Fitting a minibinder to a helical face of adenylyl-sulfate kinase

This site on adenylyl-sulfate kinase poses a mixed chemical problem: its leucine, valine and phenylalanine side chains form a greasy patch bordered by charges of both signs. A binder has to cover the patch without stranding polar groups away from water. All structures and effects on binding here are computed, not measured, and may be mistaken.

Target sequence: MSSQGFVIWFTGLSGSGKSTLAEALAPVLRERGRNVEILDGDIVRTNLSKGLGFSKEDRDTNIRRIGFVASLLARNGVGVITAAISPYQEIRDENRAMTEGDGAVFVEVHAAATVEQCEARDVKGLYAKARAGEIKGFTGIDDPYEEPPSPEVRCETGLDSEERSLDQILEYLESRGLIGKAQS

Starting 69-residue binder: QPSASLQRFIRQLRKLMKQMNSEELQEFKQFLEELMERNGLSEQDIEEFRRAMQEARQDKEEEAADDYV

The binder's first helix runs along target F68, and its second crosses target L48, L72 and L73 toward E37. Each mutant is built on and compared with the template, meaning the best design so far.

Introducing Q to F at position 19 and N to P at position 39 into the binder sharply lowers its predicted affinity. Binder Q19 has no steady contact, while N39, ending the second helix, hydrogen-bonds to target N35 and E37 and rests against V78. The mutant yields no reliable binding geometry. Proline lacks those hydrogen-bond donors and can disrupt a helix, but neither replacement is tested alone.

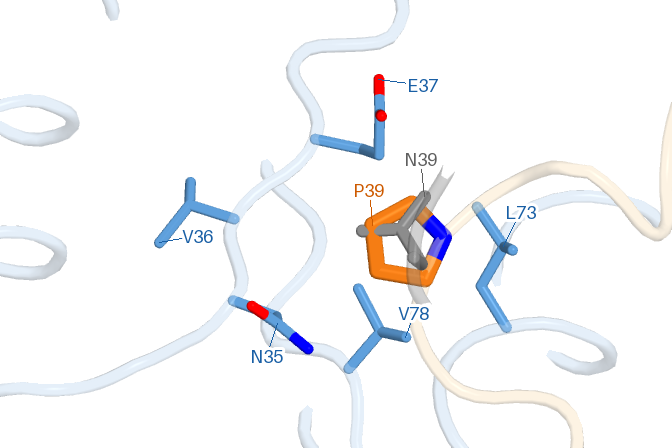
N to P at position 39, overlaid on the earlier pose near target N35, E37 and V78, with the old side chain gray, the new one orange and target residues blue. Dashes in these pictures mark polar contacts in a single prediction; the text goes by what most predictions agree on, which may be fewer bonds.

From what the model says, L to V at position 41 likely enhances binding. Both side chains touch target N76 from a binder loop, but the surroundings change. Binder S42 gains a backbone hydrogen bond to target N76, binder D45 reaches target L72, and binder E23 pairs with target K50, while binder N39 loses its backbone bond to target N35. Perhaps the shorter side chain lets the loop settle better. This becomes the template.

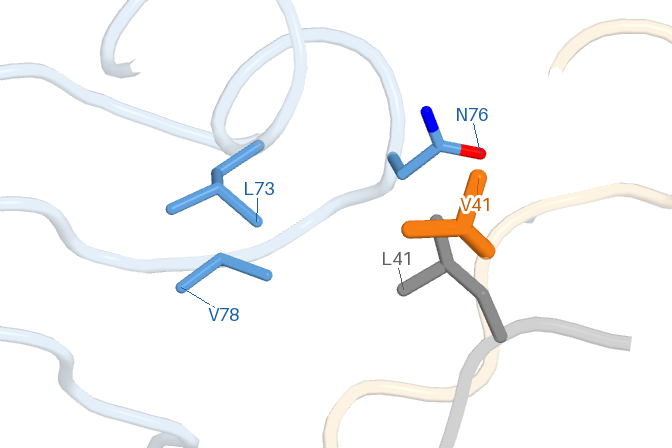
L to V at position 41, beside target L73, N76 and V78.

N to Y at position 39 is likely a wash. Tyrosine keeps the hydrogen bond to target E37, adds one to the V36 backbone and spreads over N35 and L73. Binder D45 leaves target L72, which may offset the gains. The template keeps N39.

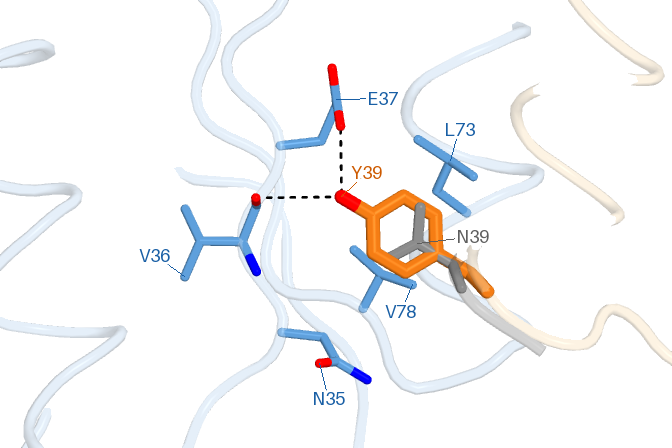
N to Y at position 39, among target N35, V36, E37, L73 and V78.

Once Q to M at position 12 and F to T at position 28 are introduced, the binder is predicted to bind far more weakly. Methionine touches target F68 as glutamine does. Binder F28, however, lies against both target L48 and F68, whereas threonine only grazes L48. The binder's E23 salt bridge also goes. Lost hydrophobic cover is the likelier cause, though the pair is not separated, and both are dropped.

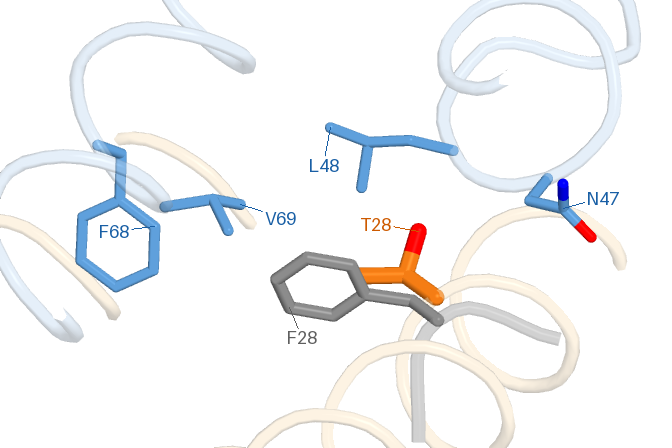
F to T at position 28, facing target L48, F68 and V69.

Introducing Q to W at position 12 and F to Q at position 31 greatly lowers the expected affinity. In the template, binder Q12 touches target F68, and binder F31 covers target I43, N47 and L48. The mutant cannot be placed with confidence, so its contacts are unknown. Tryptophan might crowd the interface, or glutamine might be too polar for that surface. Neither is kept.

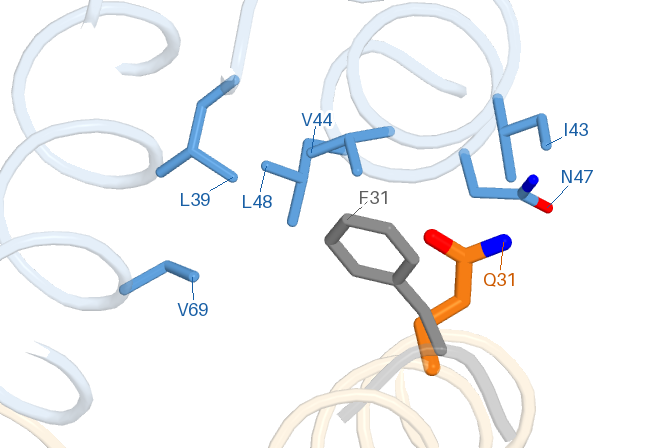
F to Q at position 31, near target I43, N47 and L48.

The model suggests that P to R at position 2 with F to L at position 9 enhances binding. Binder P2 has no lasting contact, while arginine hydrogen-bonds to target R75 and N76 and lies against R75 despite their like charges. At position 9, leucine keeps target F68 and trades L72 for R75 and M98. Binder S5 and L6 gain contacts with target D102 and R75 respectively, though binder E23 and D45 lose theirs. The first helix seems better anchored, but the credit cannot be divided. Both enter the template.

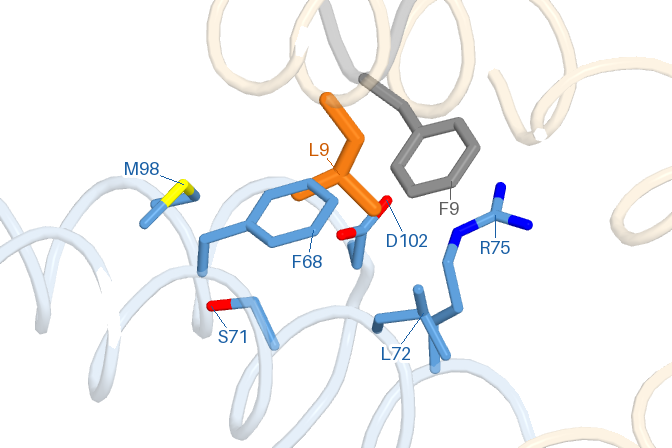
F to L at position 9, surrounded by target F68, L72, R75 and M98.

L to V at position 32 with S to D at position 42 is likely an improvement. Binder L32 presses on target F68 and L72, whereas valine only brushes V69 and L72. Aspartate keeps serine's backbone bond to target N76. Binder L9 picks up target L72, while binder Q12 leaves target F68 and binder N39 loses target N35 and L73. These contacts do not clearly explain the gain. Both replacements carry forward.

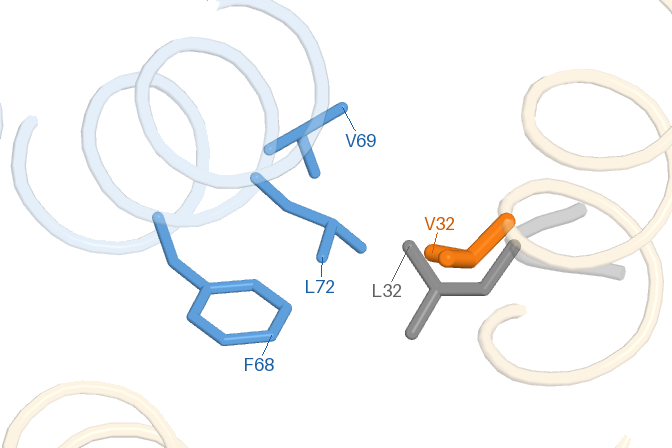
L to V at position 32, opposite target F68, V69 and L72.

With F to M at position 28, the binder becomes a weaker one in the prediction. Methionine holds target L48 but loses F68. New contacts from binder L16, Q19 and M20 do not make up for it, suggesting that a flexible chain is a poor substitute for a ring spanning both target residues. F28 stays.

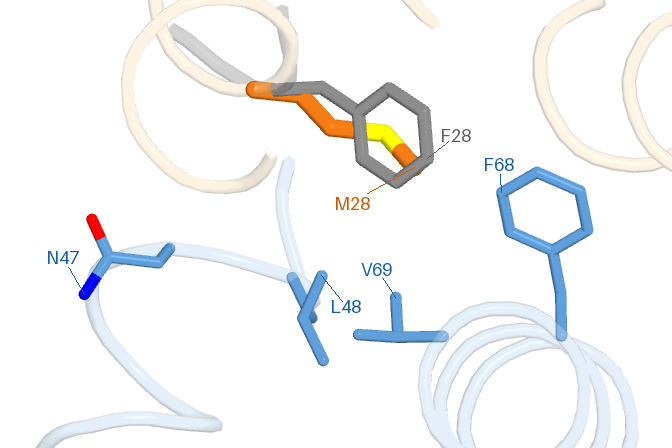
F to M at position 28, facing target L48, F68 and V69.

Introducing I to E at position 10 and E to R at position 27 lowers the computed affinity. Neither side chain at position 10 steadily touches the target. At position 27, a salt bridge to target K50 gives way to a positive charge near that lysine and a contact with N47. Binder E24 also leaves target K50. This mutant alone cannot say which replacement costs more, and the template is unchanged.

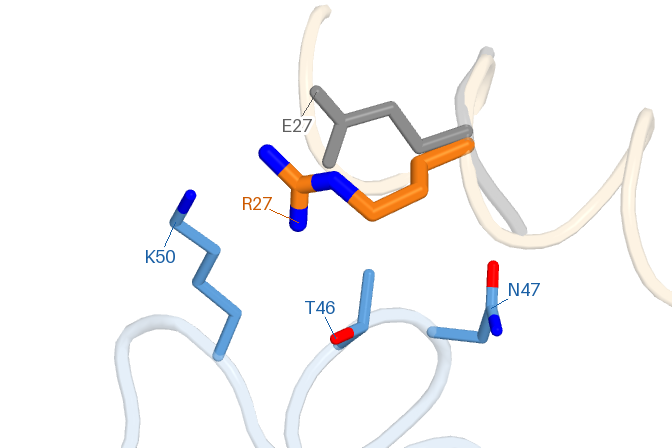
E to R at position 27, near target T46, N47 and K50.

According to the model, Q to R at position 12 likely has no effect on binding. Arginine keeps glutamine's contact with target M98 and adds a salt bridge to E94, but sits near the positive R64. Binder E24 loses target K50. An exposed ion pair competes with water, so it may be worth little. Q12 stays.

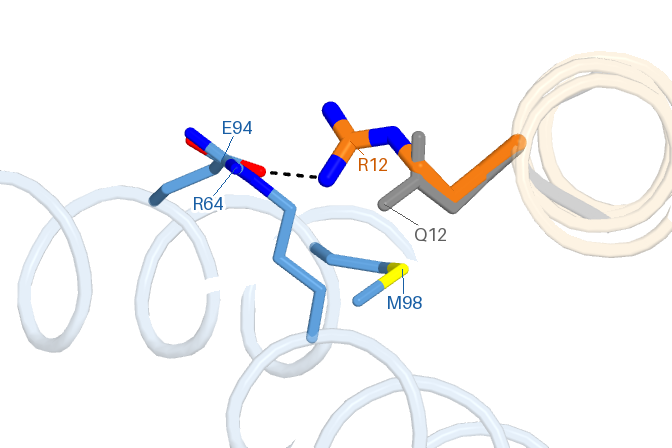
Q to R at position 12, among target R64, E94 and M98.

F to W at position 28 is likely a setback. Tryptophan retains target L48 and F68, adds R65 and V69, and hydrogen-bonds to the L48 backbone. Elsewhere, binder L16 and Q19 gain contacts while binder Q12 loses target M98. The larger ring may shift the helices out of their best fit. Together with methionine and threonine, this points to a preference for phenylalanine's size and shape, which the template keeps.

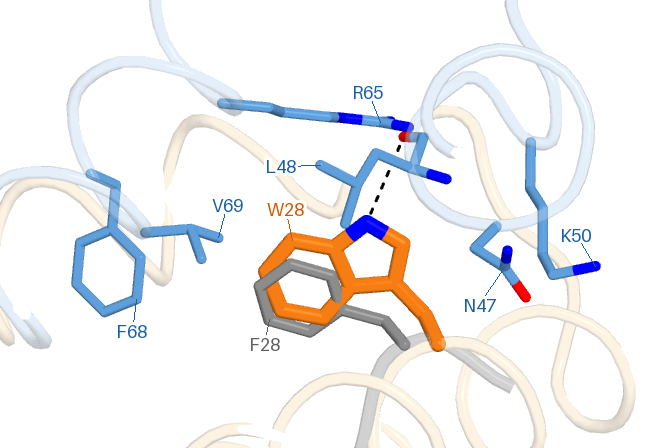
F to W at position 28, among target L48, R65, F68 and V69.

Once E to R at position 27 is introduced alone, the binder is predicted to be neither tighter nor weaker, and E27 stays. Again the salt bridge to target K50 is exchanged for contact with N47, so that bridge appears dispensable. The earlier loss therefore probably involves glutamate at binder position 10, perhaps by disturbing the binder's own fold.

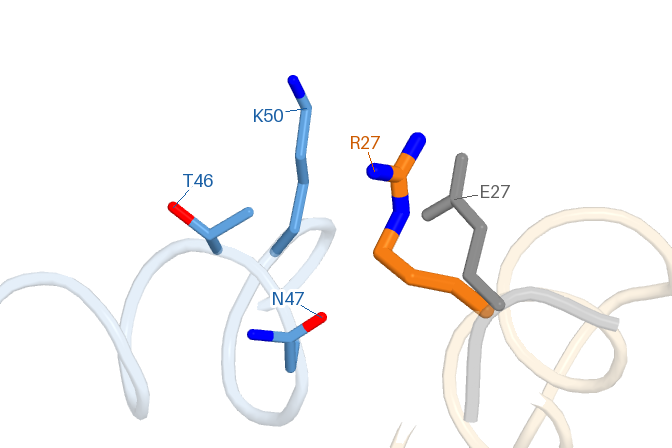
E to R at position 27, beside target N47 and K50.

Introducing Q to R at position 12 together with E to R at position 27 keeps the predicted affinity about level. The binder gains the salt bridge to target E94 and loses the one to K50, just as in the single mutants. Neither is adopted.

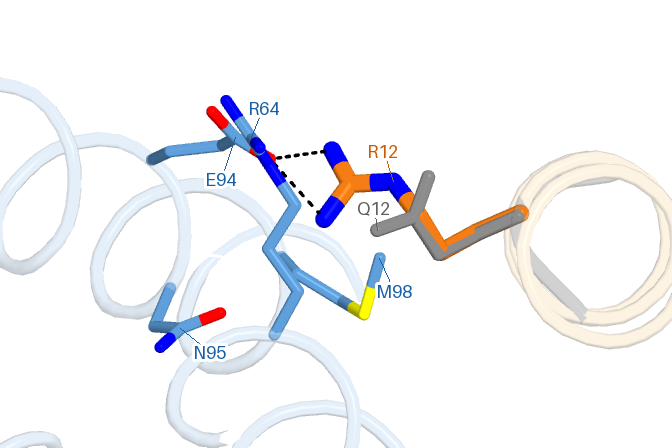
Q to R at position 12, near target R64, E94, N95 and M98.

Going by the model, Q to R at position 12 with N to Y at position 39 likely leaves binding unchanged. Arginine pairs with target E94, and tyrosine adds target N35 and the V36 backbone. Both lie at the rim, where extra contacts seem to count for little. The template stands.

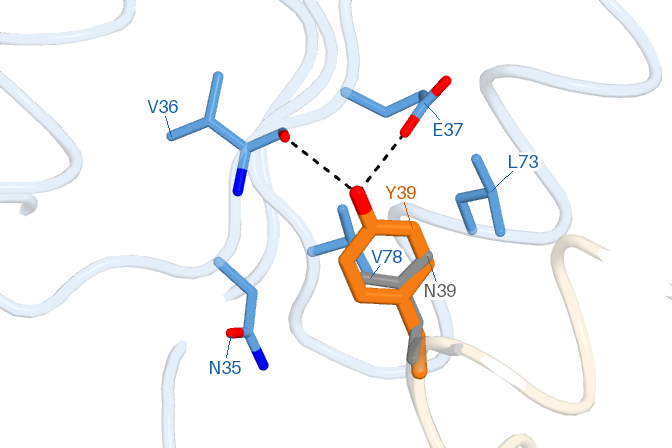
N to Y at position 39, against target N35, V36, E37 and V78.

E to R at position 27 with N to Y at position 39 is likely a wash. Arginine gives up the pairing with target K50, while tyrosine preserves asparagine's contacts with target E37 and V78 and reaches N35 and V36. Neither is carried forward.

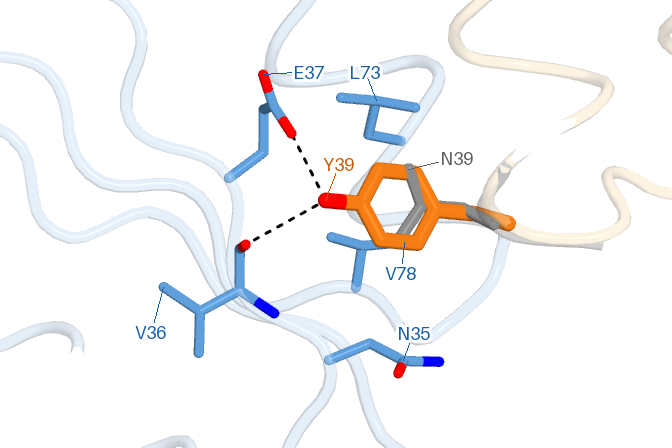
N to Y at position 39, alongside target N35, V36 and E37.

Once N to Y at position 39 is introduced alone into the current template, the binder is expected to hold about as tightly as before. Tyrosine again adds the bond to the target V36 backbone, while binder E27 loses some contact with target K50. Either side chain can bond to target E37, which may be what matters. N39 stays.

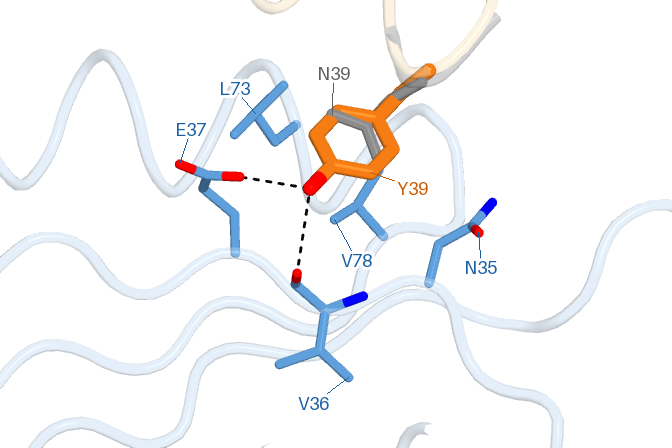
N to Y at position 39, next to target V36, E37 and V78.

The best design carries binder R2, L9, V32, V41 and D42. It has a confidently modelled interface and is predicted to bind far better than the start.

Final sequence: QRSASLQRLIRQLRKLMKQMNSEELQEFKQFVEELMERNGVDEQDIEEFRRAMQEARQDKEEEAADDYV

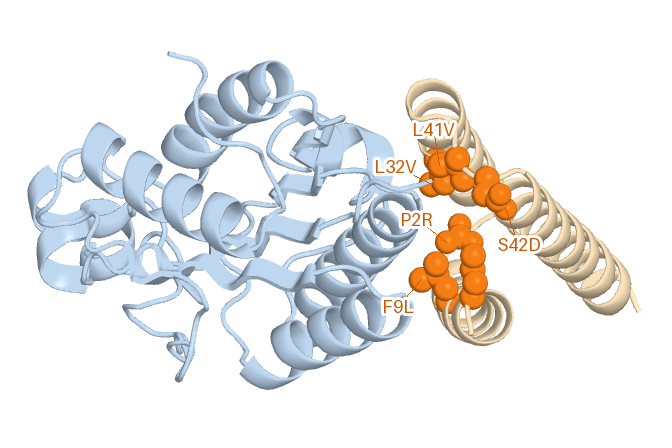
The final complex, with the target pale blue, the binder pale orange and the changed side chains as orange spheres.

The predictions favor a well-fitted hydrophobic center. Binder L9, L13, L16, F28 and F49 surround target F68, while binder F31 covers target I43 and L48, and binder L35 and M36 meet target L73 and L72. Position 28 prefers phenylalanine to both slimmer and bulkier side chains. Around target R75 and N76, the favored arrangement is binder R2, a valine at 41, and polar bonds from S5, D42 and D45, although R2, L9, V32 and D42 are supported only as members of pairs.

At the rim, the predictions tolerate glutamine or arginine at binder position 12, glutamate or arginine at 27, and asparagine or tyrosine at 39. They argue against replacing F28 and, less certainly, against glutamate at 10, glutamine at 31 and proline at 39. On this target they reward fit more than added contacts.